The target is the phosphohistidine phosphatase SixA from Idiomarina.

Target sequence: MKLFIMRHGQAEPMSDPWPDSERRLTDDGIMEVRHASEWLQQQCELIEQCYTSPYQRAKETQTVMNERLNCQQVKVLDCLTPEKRVHETVTELAAEIAVAGVQSALVVTHMPLVSYLVAEIDKTQQPPIFSTAAIAEIEFDPSTGVGQLKQLMQPEHC

Starting minibinder sequence: GNLKADIFASLDADGKVDAYAAVRDDDDNISYFEFIASSKDEFKKQLLERPGEIKGDFDMDLVKKVIKEVMDKLGDEIWNKAMSKKNQ

Structure prediction before any mutation:
Amino acid sequence: MKLFIMRHGQAEPMSDPWPDSERRLTDDGIMEVRHASEWLQQQCELIEQCYTSPYQRAKETQTVMNERLNCQQVKVLDCLTPEKRVHETVTELAAEIAVAGVQSALVVTHMPLVSYLVAEIDKTQQPPIFSTAAIAEIEFDPSTGVGQLKQLMQPEHC
Amino acid sequence: GNLKADIFASLDADGKVDAYAAVRDDDDNISYFEFIASSKDEFKKQLLERPGEIKGDFDMDLVKKVIKEVMDKLGDEIWNKAMSKKNQ
């Protein structure tokens, strides 16, 4: 199946009293996510399932992606926060996708987890650098948790 | 155990470098800090000064050592690769 793994768009810097989990997208972050949604739609006409981290910037990224994707099945997964154990995240994500029975999915998460996820899924890869709103396309087998990185789109910055 | 460090850097929408220093142990416990750098000197300075922000049950002398080793070996390459996208 087609699995897309995305780093959230550019977010506001840490600022007291706001906790890290509540940092929101910047205006530039919203624009780069909109461009990423155009690219994703060219790669896959239908995204059947979206998963997102519970952090505000990831949820906002998924909402902005959905302006174009209109994905009807959106689920928040706690295993997608920035410092989760990568092997456990792959196991849980594979199980979620298998239960959903979908042929395409988008996952919105964070550095450093997003880079480690790619290297765990495709053992031929070193952890790749993700800029904000970057998307990895993976041909993924949820029965094994193994896949192949097909491409990594880094958005252009103005 | 074994402690590994990774340093990631990419160009952000403001034309600055968005960077991560992450450590991972043999049990796959991960901790990290994120920063923005406008110059290579600032990038290297923050990698040396900020490992104390790493949370969790990590040996801080080892954390500082492994981050510095990666920075010394690969820091220029990581910075230059991040900045090379500015001209595309």

All structures and binding outcomes here are computed predictions, and none comes from an experiment.

## Position 39

Is S to T at position 39 of the binder an upgrade over the starting design, our first baseline? No, it is predicted to be a sideways move. Neither side chain makes a lasting contact with the target from this loop, so the extra methyl group probably has nothing to act on. The baseline stays.

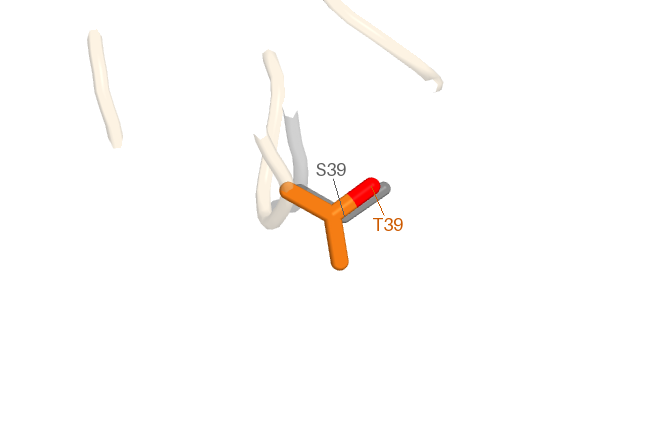
S to T at position 39, with the old side chain gray and the new one orange; target residues would be blue, but none is near enough to draw. In every panel, a dashed line is a polar contact in that particular model; the text follows the consensus of the predictions, so the two can differ.

## Position 18

True or false: D to F at position 18 costs the binder some of its binding? True, and the predicted loss is large. D18, on the binder's second strand, forms a salt bridge with the target's R7. The uncharged ring of F18 cannot replace it and finds no steady partner, while the binder's S10 and I30 also lose contacts. The missing charge pair is a likely cause, and D18 stays.

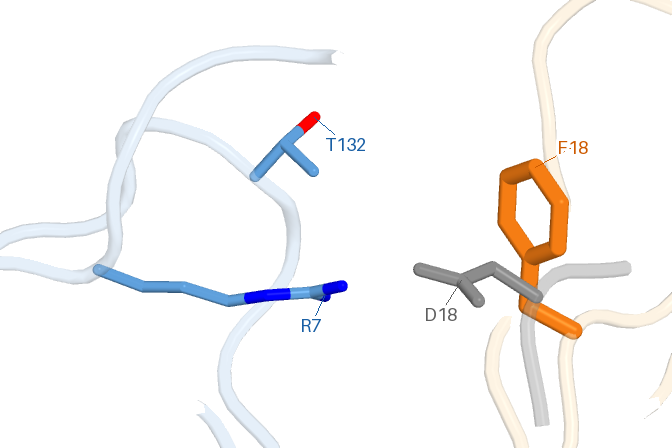
D to F at position 18, with the target's R7 and T132.

## Positions 11 and 34

Would you expect L to Q at position 11, with E to N at position 34, to loosen the binder's hold? No, the modelled hold is about the same. On the first strand, L11's backbone hydrogen bond to the target's H157 gives way to a faint touch. On the third, N34 loses E34's salt bridges to the target's R7 and R23.

The binder's R24 meanwhile trades the target's Y116 for a salt bridge with E120. That may compensate, or the lost bonds may be worth little. Neither substitution is adopted.

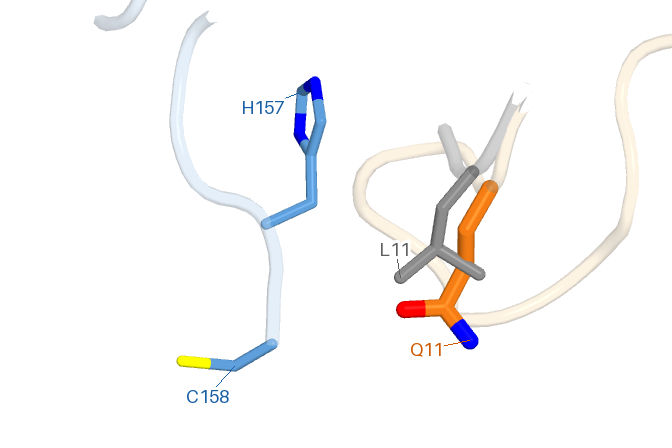
L to Q at position 11, with the target's H157 and C158.

## Position 24

What does R to Y at position 24 do to complex formation? Complex formation is predicted to be disfavoured. Both the old and new side chains rest against the target's Y116 from the second strand, so the contacts do not explain the drop. Arginine's charge or flexibility may matter, and R24 remains.

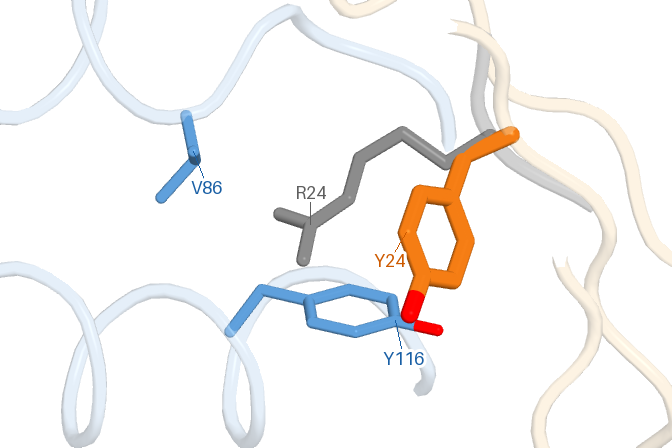
R to Y at position 24, with the target's V86 and Y116.

## Positions 30 and 32

I to V at position 30 with Y to I at position 32: keep or toss? Toss, since predicted binding worsens sharply. Both sit on the third strand. I30 lies against the target's E83 and Y116, whereas V30 only grazes E83. I32 keeps Y32's contacts with the target's P82 and P112 but misses E83. The smaller side chains probably underfill this patch, though the variant cannot apportion the blame.

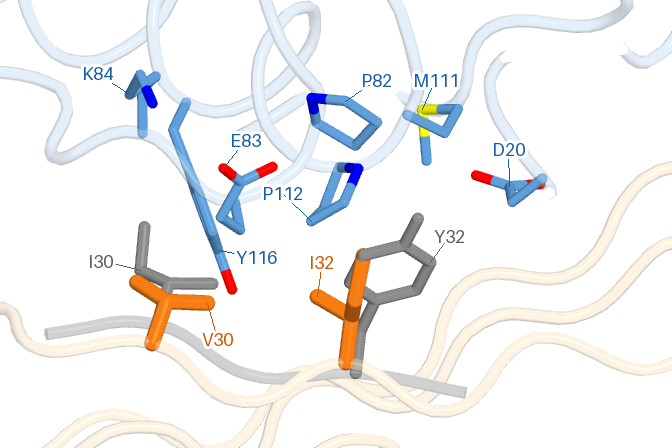
I to V at position 30 and Y to I at position 32, with target residues including P82, E83, P112 and Y116.

## Position 20

How does the variant with Y to K at position 20 bind compared with the baseline? It is predicted to bind far more weakly. Y20, on the second strand, hydrogen-bonds to the target's R7 and presses against both R7 and M111. K20 still meets M111 but brings a positive charge close to the positive R7. Repulsion is a plausible cause, and the baseline is unchanged.

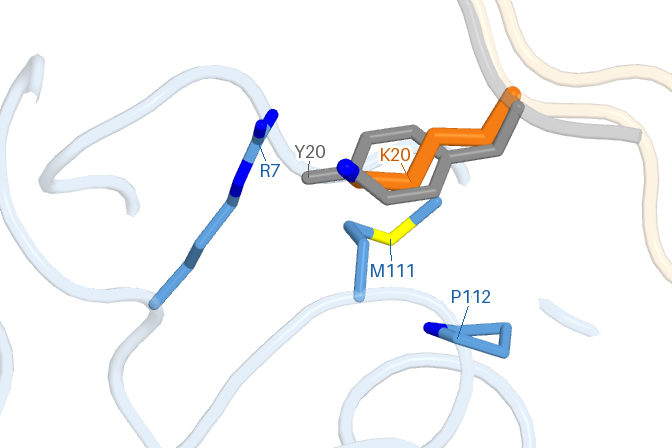
Y to K at position 20, with the target's R7, M111 and P112.

## Positions 30 and 79

Is I to M at position 30, with W to F at position 79, an upgrade? Yes, it is a predicted upgrade. M30 keeps the contacts with the target's E83 and Y116 and adds P112 and L113, as suits a long, flexible, nonpolar side chain. The binder's D28 also gains contact with the target's V86 and H87.

Position 79, on the binder's second helix, has no steady target contact either way. That makes M30 the likelier source of the gain, although neither substitution is tested alone. Both enter the new baseline.

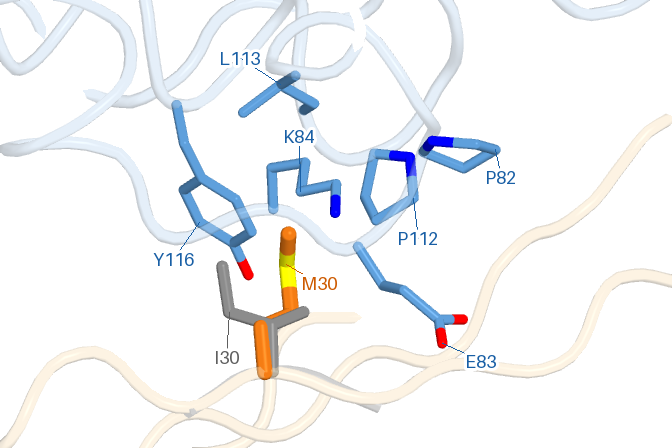
I to M at position 30, with target residues including E83, P112, L113 and Y116.

## Positions 18 and 27

True or false: D to G at position 18, with D to E at position 27, costs some binding? True, binding is predicted to fall. Glycine has no side chain to pair with the target's R7, so that salt bridge disappears. In a binder loop, E27 gains a backbone hydrogen bond to the target's R85, which D27 only brushes. The lost bridge may outweigh this and other new contacts, but the two effects are not separated. Both substitutions are dropped.

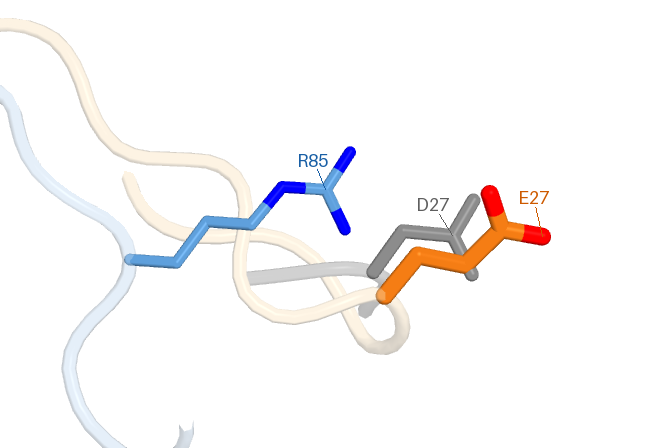
D to E at position 27, with the target's R85.

## Position 32

Would you expect Y to M at position 32 to loosen the hold? Yes, it loosens greatly in the prediction. M32 still reaches the target's E83 and P112 but loses P82, and the neighbouring binder residue M30 loses the target's L113. Like isoleucine earlier, methionine covers only part of the tyrosine's footprint, which suggests that the broad ring matters. Y32 stays.

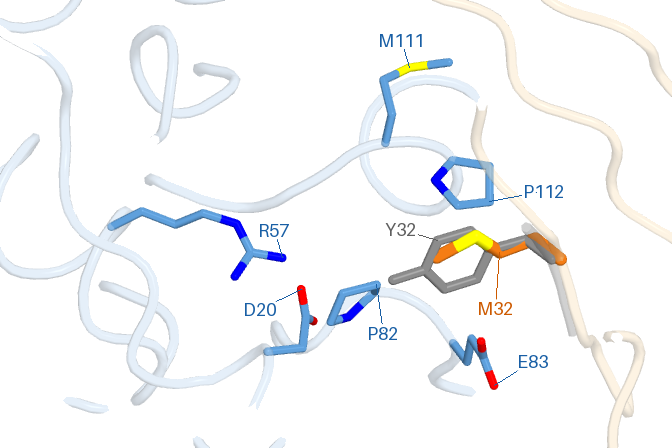
Y to M at position 32, with target residues including P82, E83 and P112.

## Position 27

How does D to N at position 27 affect complex formation? It is predicted to leave it essentially unaffected. Either residue just skims the target's R85, so the negative charge on this loop seems to contribute little. The baseline keeps D27.

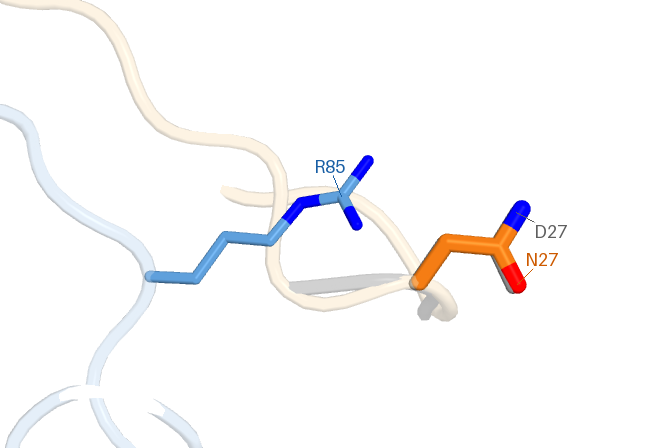
D to N at position 27, with the target's R85.

## Positions 13 and 22

A to S at position 13 with A to V at position 22: keep or toss? Toss, as computed binding is much worse. S13, in a loop, gains a hydrogen bond to the target's Q10. V22, on the second strand, meets the target's P112 and Y116 just as A22 does, but the binder's M30 loses L113 and its S10 loses S131. The branched valine may crowd a snug spot and shift its neighbours, though serine's part cannot be excluded.

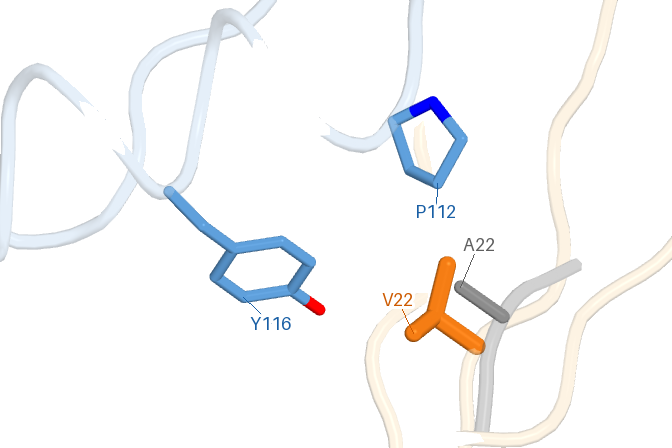
A to V at position 22, with the target's P112 and Y116.

## Positions 9 and 12

How does the variant with A to V at position 9 and D to N at position 12 compare with the baseline? It is expected to bind more weakly. On the first strand, V9 grazes the target's I129 as A9 does, and N12 loses D12's faint touch on the target's H157. Elsewhere the binder's S10 leaves S131, while its S31 gains a hydrogen bond to E83. These small shifts offer no clear explanation, and the variant is set aside.

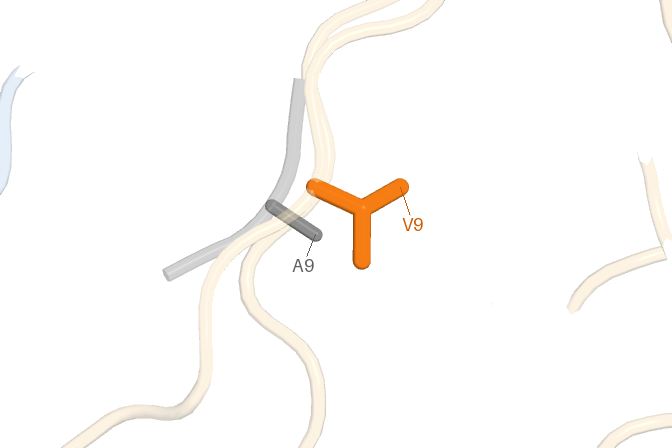
A to V at position 9, with no target residue close enough to draw.

## Position 20 again

Is Y to H at position 20 an upgrade over the baseline? Yes, the prediction makes it an upgrade. H20 keeps the contact with the target's M111 but gives up the hydrogen bond and packing with R7, so the contacts alone do not account for the gain. A smaller, mostly neutral ring may fit better beside R7 while avoiding the charge that lysine brings. H20 joins the baseline.

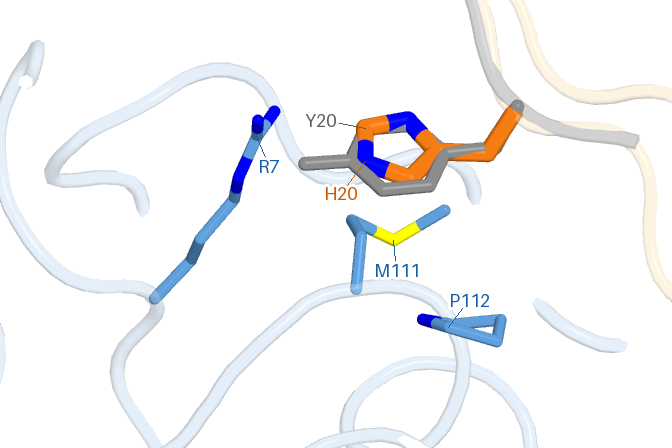
Y to H at position 20, with the target's R7, M111 and P112.

## Position 18 again

True or false: D to Y at position 18 costs some binding? True, a great deal of predicted binding is lost. Y18 only brushes the target's R7 and R23, and a new salt bridge between the binder's K55 and the target's D20 does not rescue the variant. Every replacement so far removes D18's bridge to R7, and the bulky rings fare worst, suggesting that both charge and size count. D18 is retained.

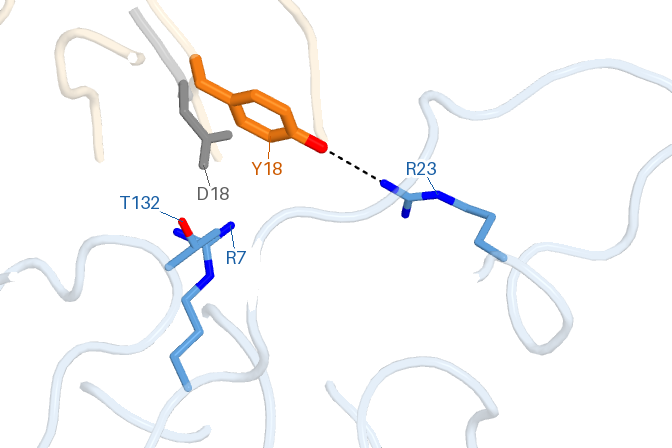
D to Y at position 18, with the target's R7, R23 and T132.

## Position 10

Would you expect S to Y at position 10 to loosen the hold? Yes, it is predicted to loosen. S10 sits against the target's S131 from the first strand. Y10 keeps that contact, adds I129, and hydrogen-bonds to R7 and the backbone of T132. However, the binder's E34 loses its salt bridge to the target's R23. The large ring may gain its contacts by disturbing the surrounding fit, and S10 stays.

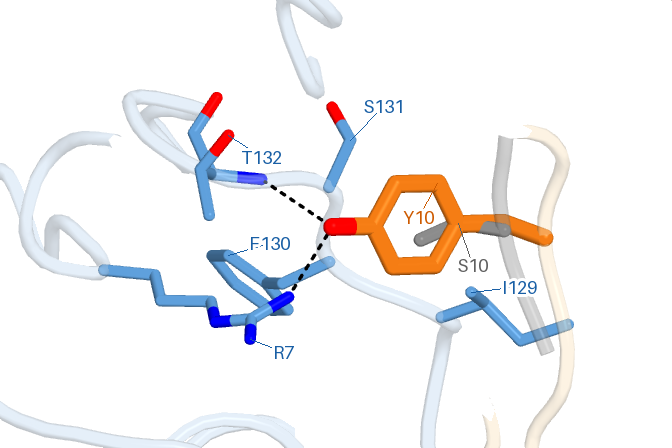
S to Y at position 10, with target residues including R7, I129, S131 and T132.

## Position 30 again

What does M to F at position 30 mean for complex formation? It is predicted to be disfavoured. F30 keeps the target's P112, L113 and Y116 and adds P82, K84 and V86, but it loses E83, and the binder's R24 comes away from Y116. A rigid ring may adapt to this patch less well than a flexible chain. M30 remains.

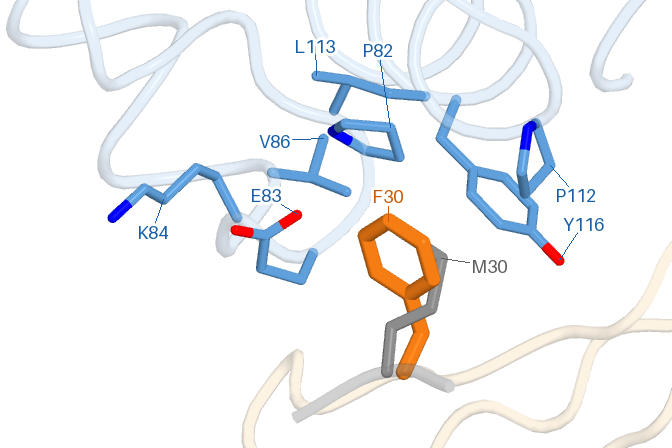
M to F at position 30, with the target's P82, E83, K84, V86, P112, L113 and Y116.

## Positions 13 and 81

A to K at position 13 with K to E at position 81: keep or toss? Either, since predicted binding is about the same. K13 forms a salt bridge with the target's D28, which A13 only skims. Position 81, on the second helix, stays clear of the target. A bridge from a loop may gain little if it competes with water. The baseline stands.

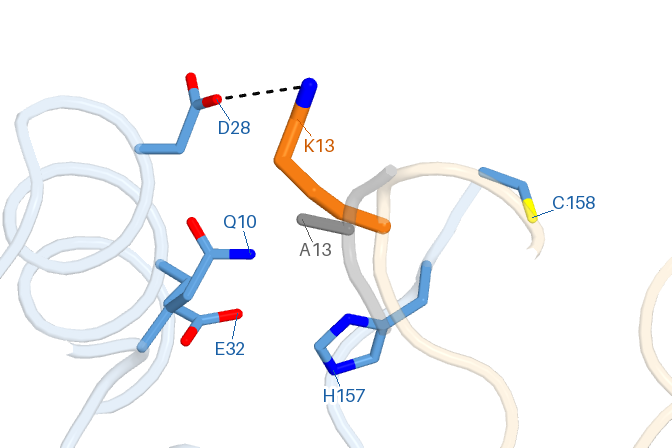
A to K at position 13, with target residues including Q10, D28, E32 and H157.

## What the predictions favour

The best design carries Y to H at position 20, I to M at position 30 and W to F at position 79. It is predicted to bind far better than the starting design, with a confidently modelled interface.

Final sequence: GNLKADIFASLDADGKVDAHAAVRDDDDNMSYFEFIASSKDEFKKQLLERPGEIKGDFDMDLVKKVIKEVMDKLGDEIFNKAMSKKNQ

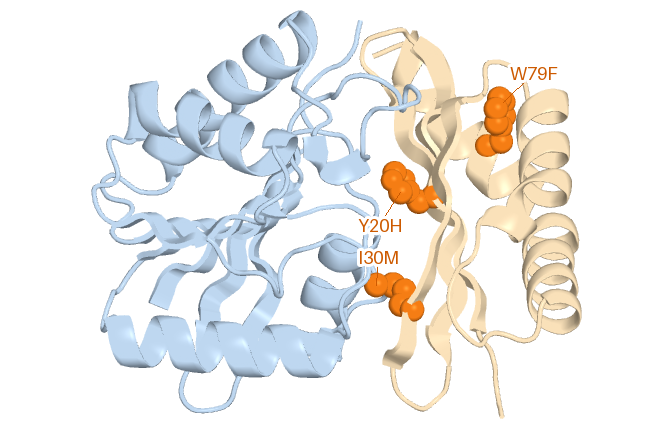
The final complex, with the target pale blue, the binder pale orange and the side chains that differ from the start as orange spheres.

The predictions favour a binder whose strands cover the target's P82, E83 and the stretch from M111 to Y116. On the binder, that means a flexible methionine at 30, a broad tyrosine at 32, histidine at 20, arginine at 24 and probably a small alanine at 22. The binder's D6 and F8 also contact this region, though neither is varied. Beside the target's R7, the favoured arrangement is an aspartate at binder position 18 and a small serine at 10.

The substitutions to avoid are those that remove the charge at 18, put a positive charge at 20, replace the ring at 32, or add rings at 10, 24 or 30. Binder positions 11, 34, 39 and 81, and position 27 as asparagine, appear tolerant of the changes tried. Extra contacts alone do not reliably improve predicted binding, so judge a side chain also by what its neighbours keep.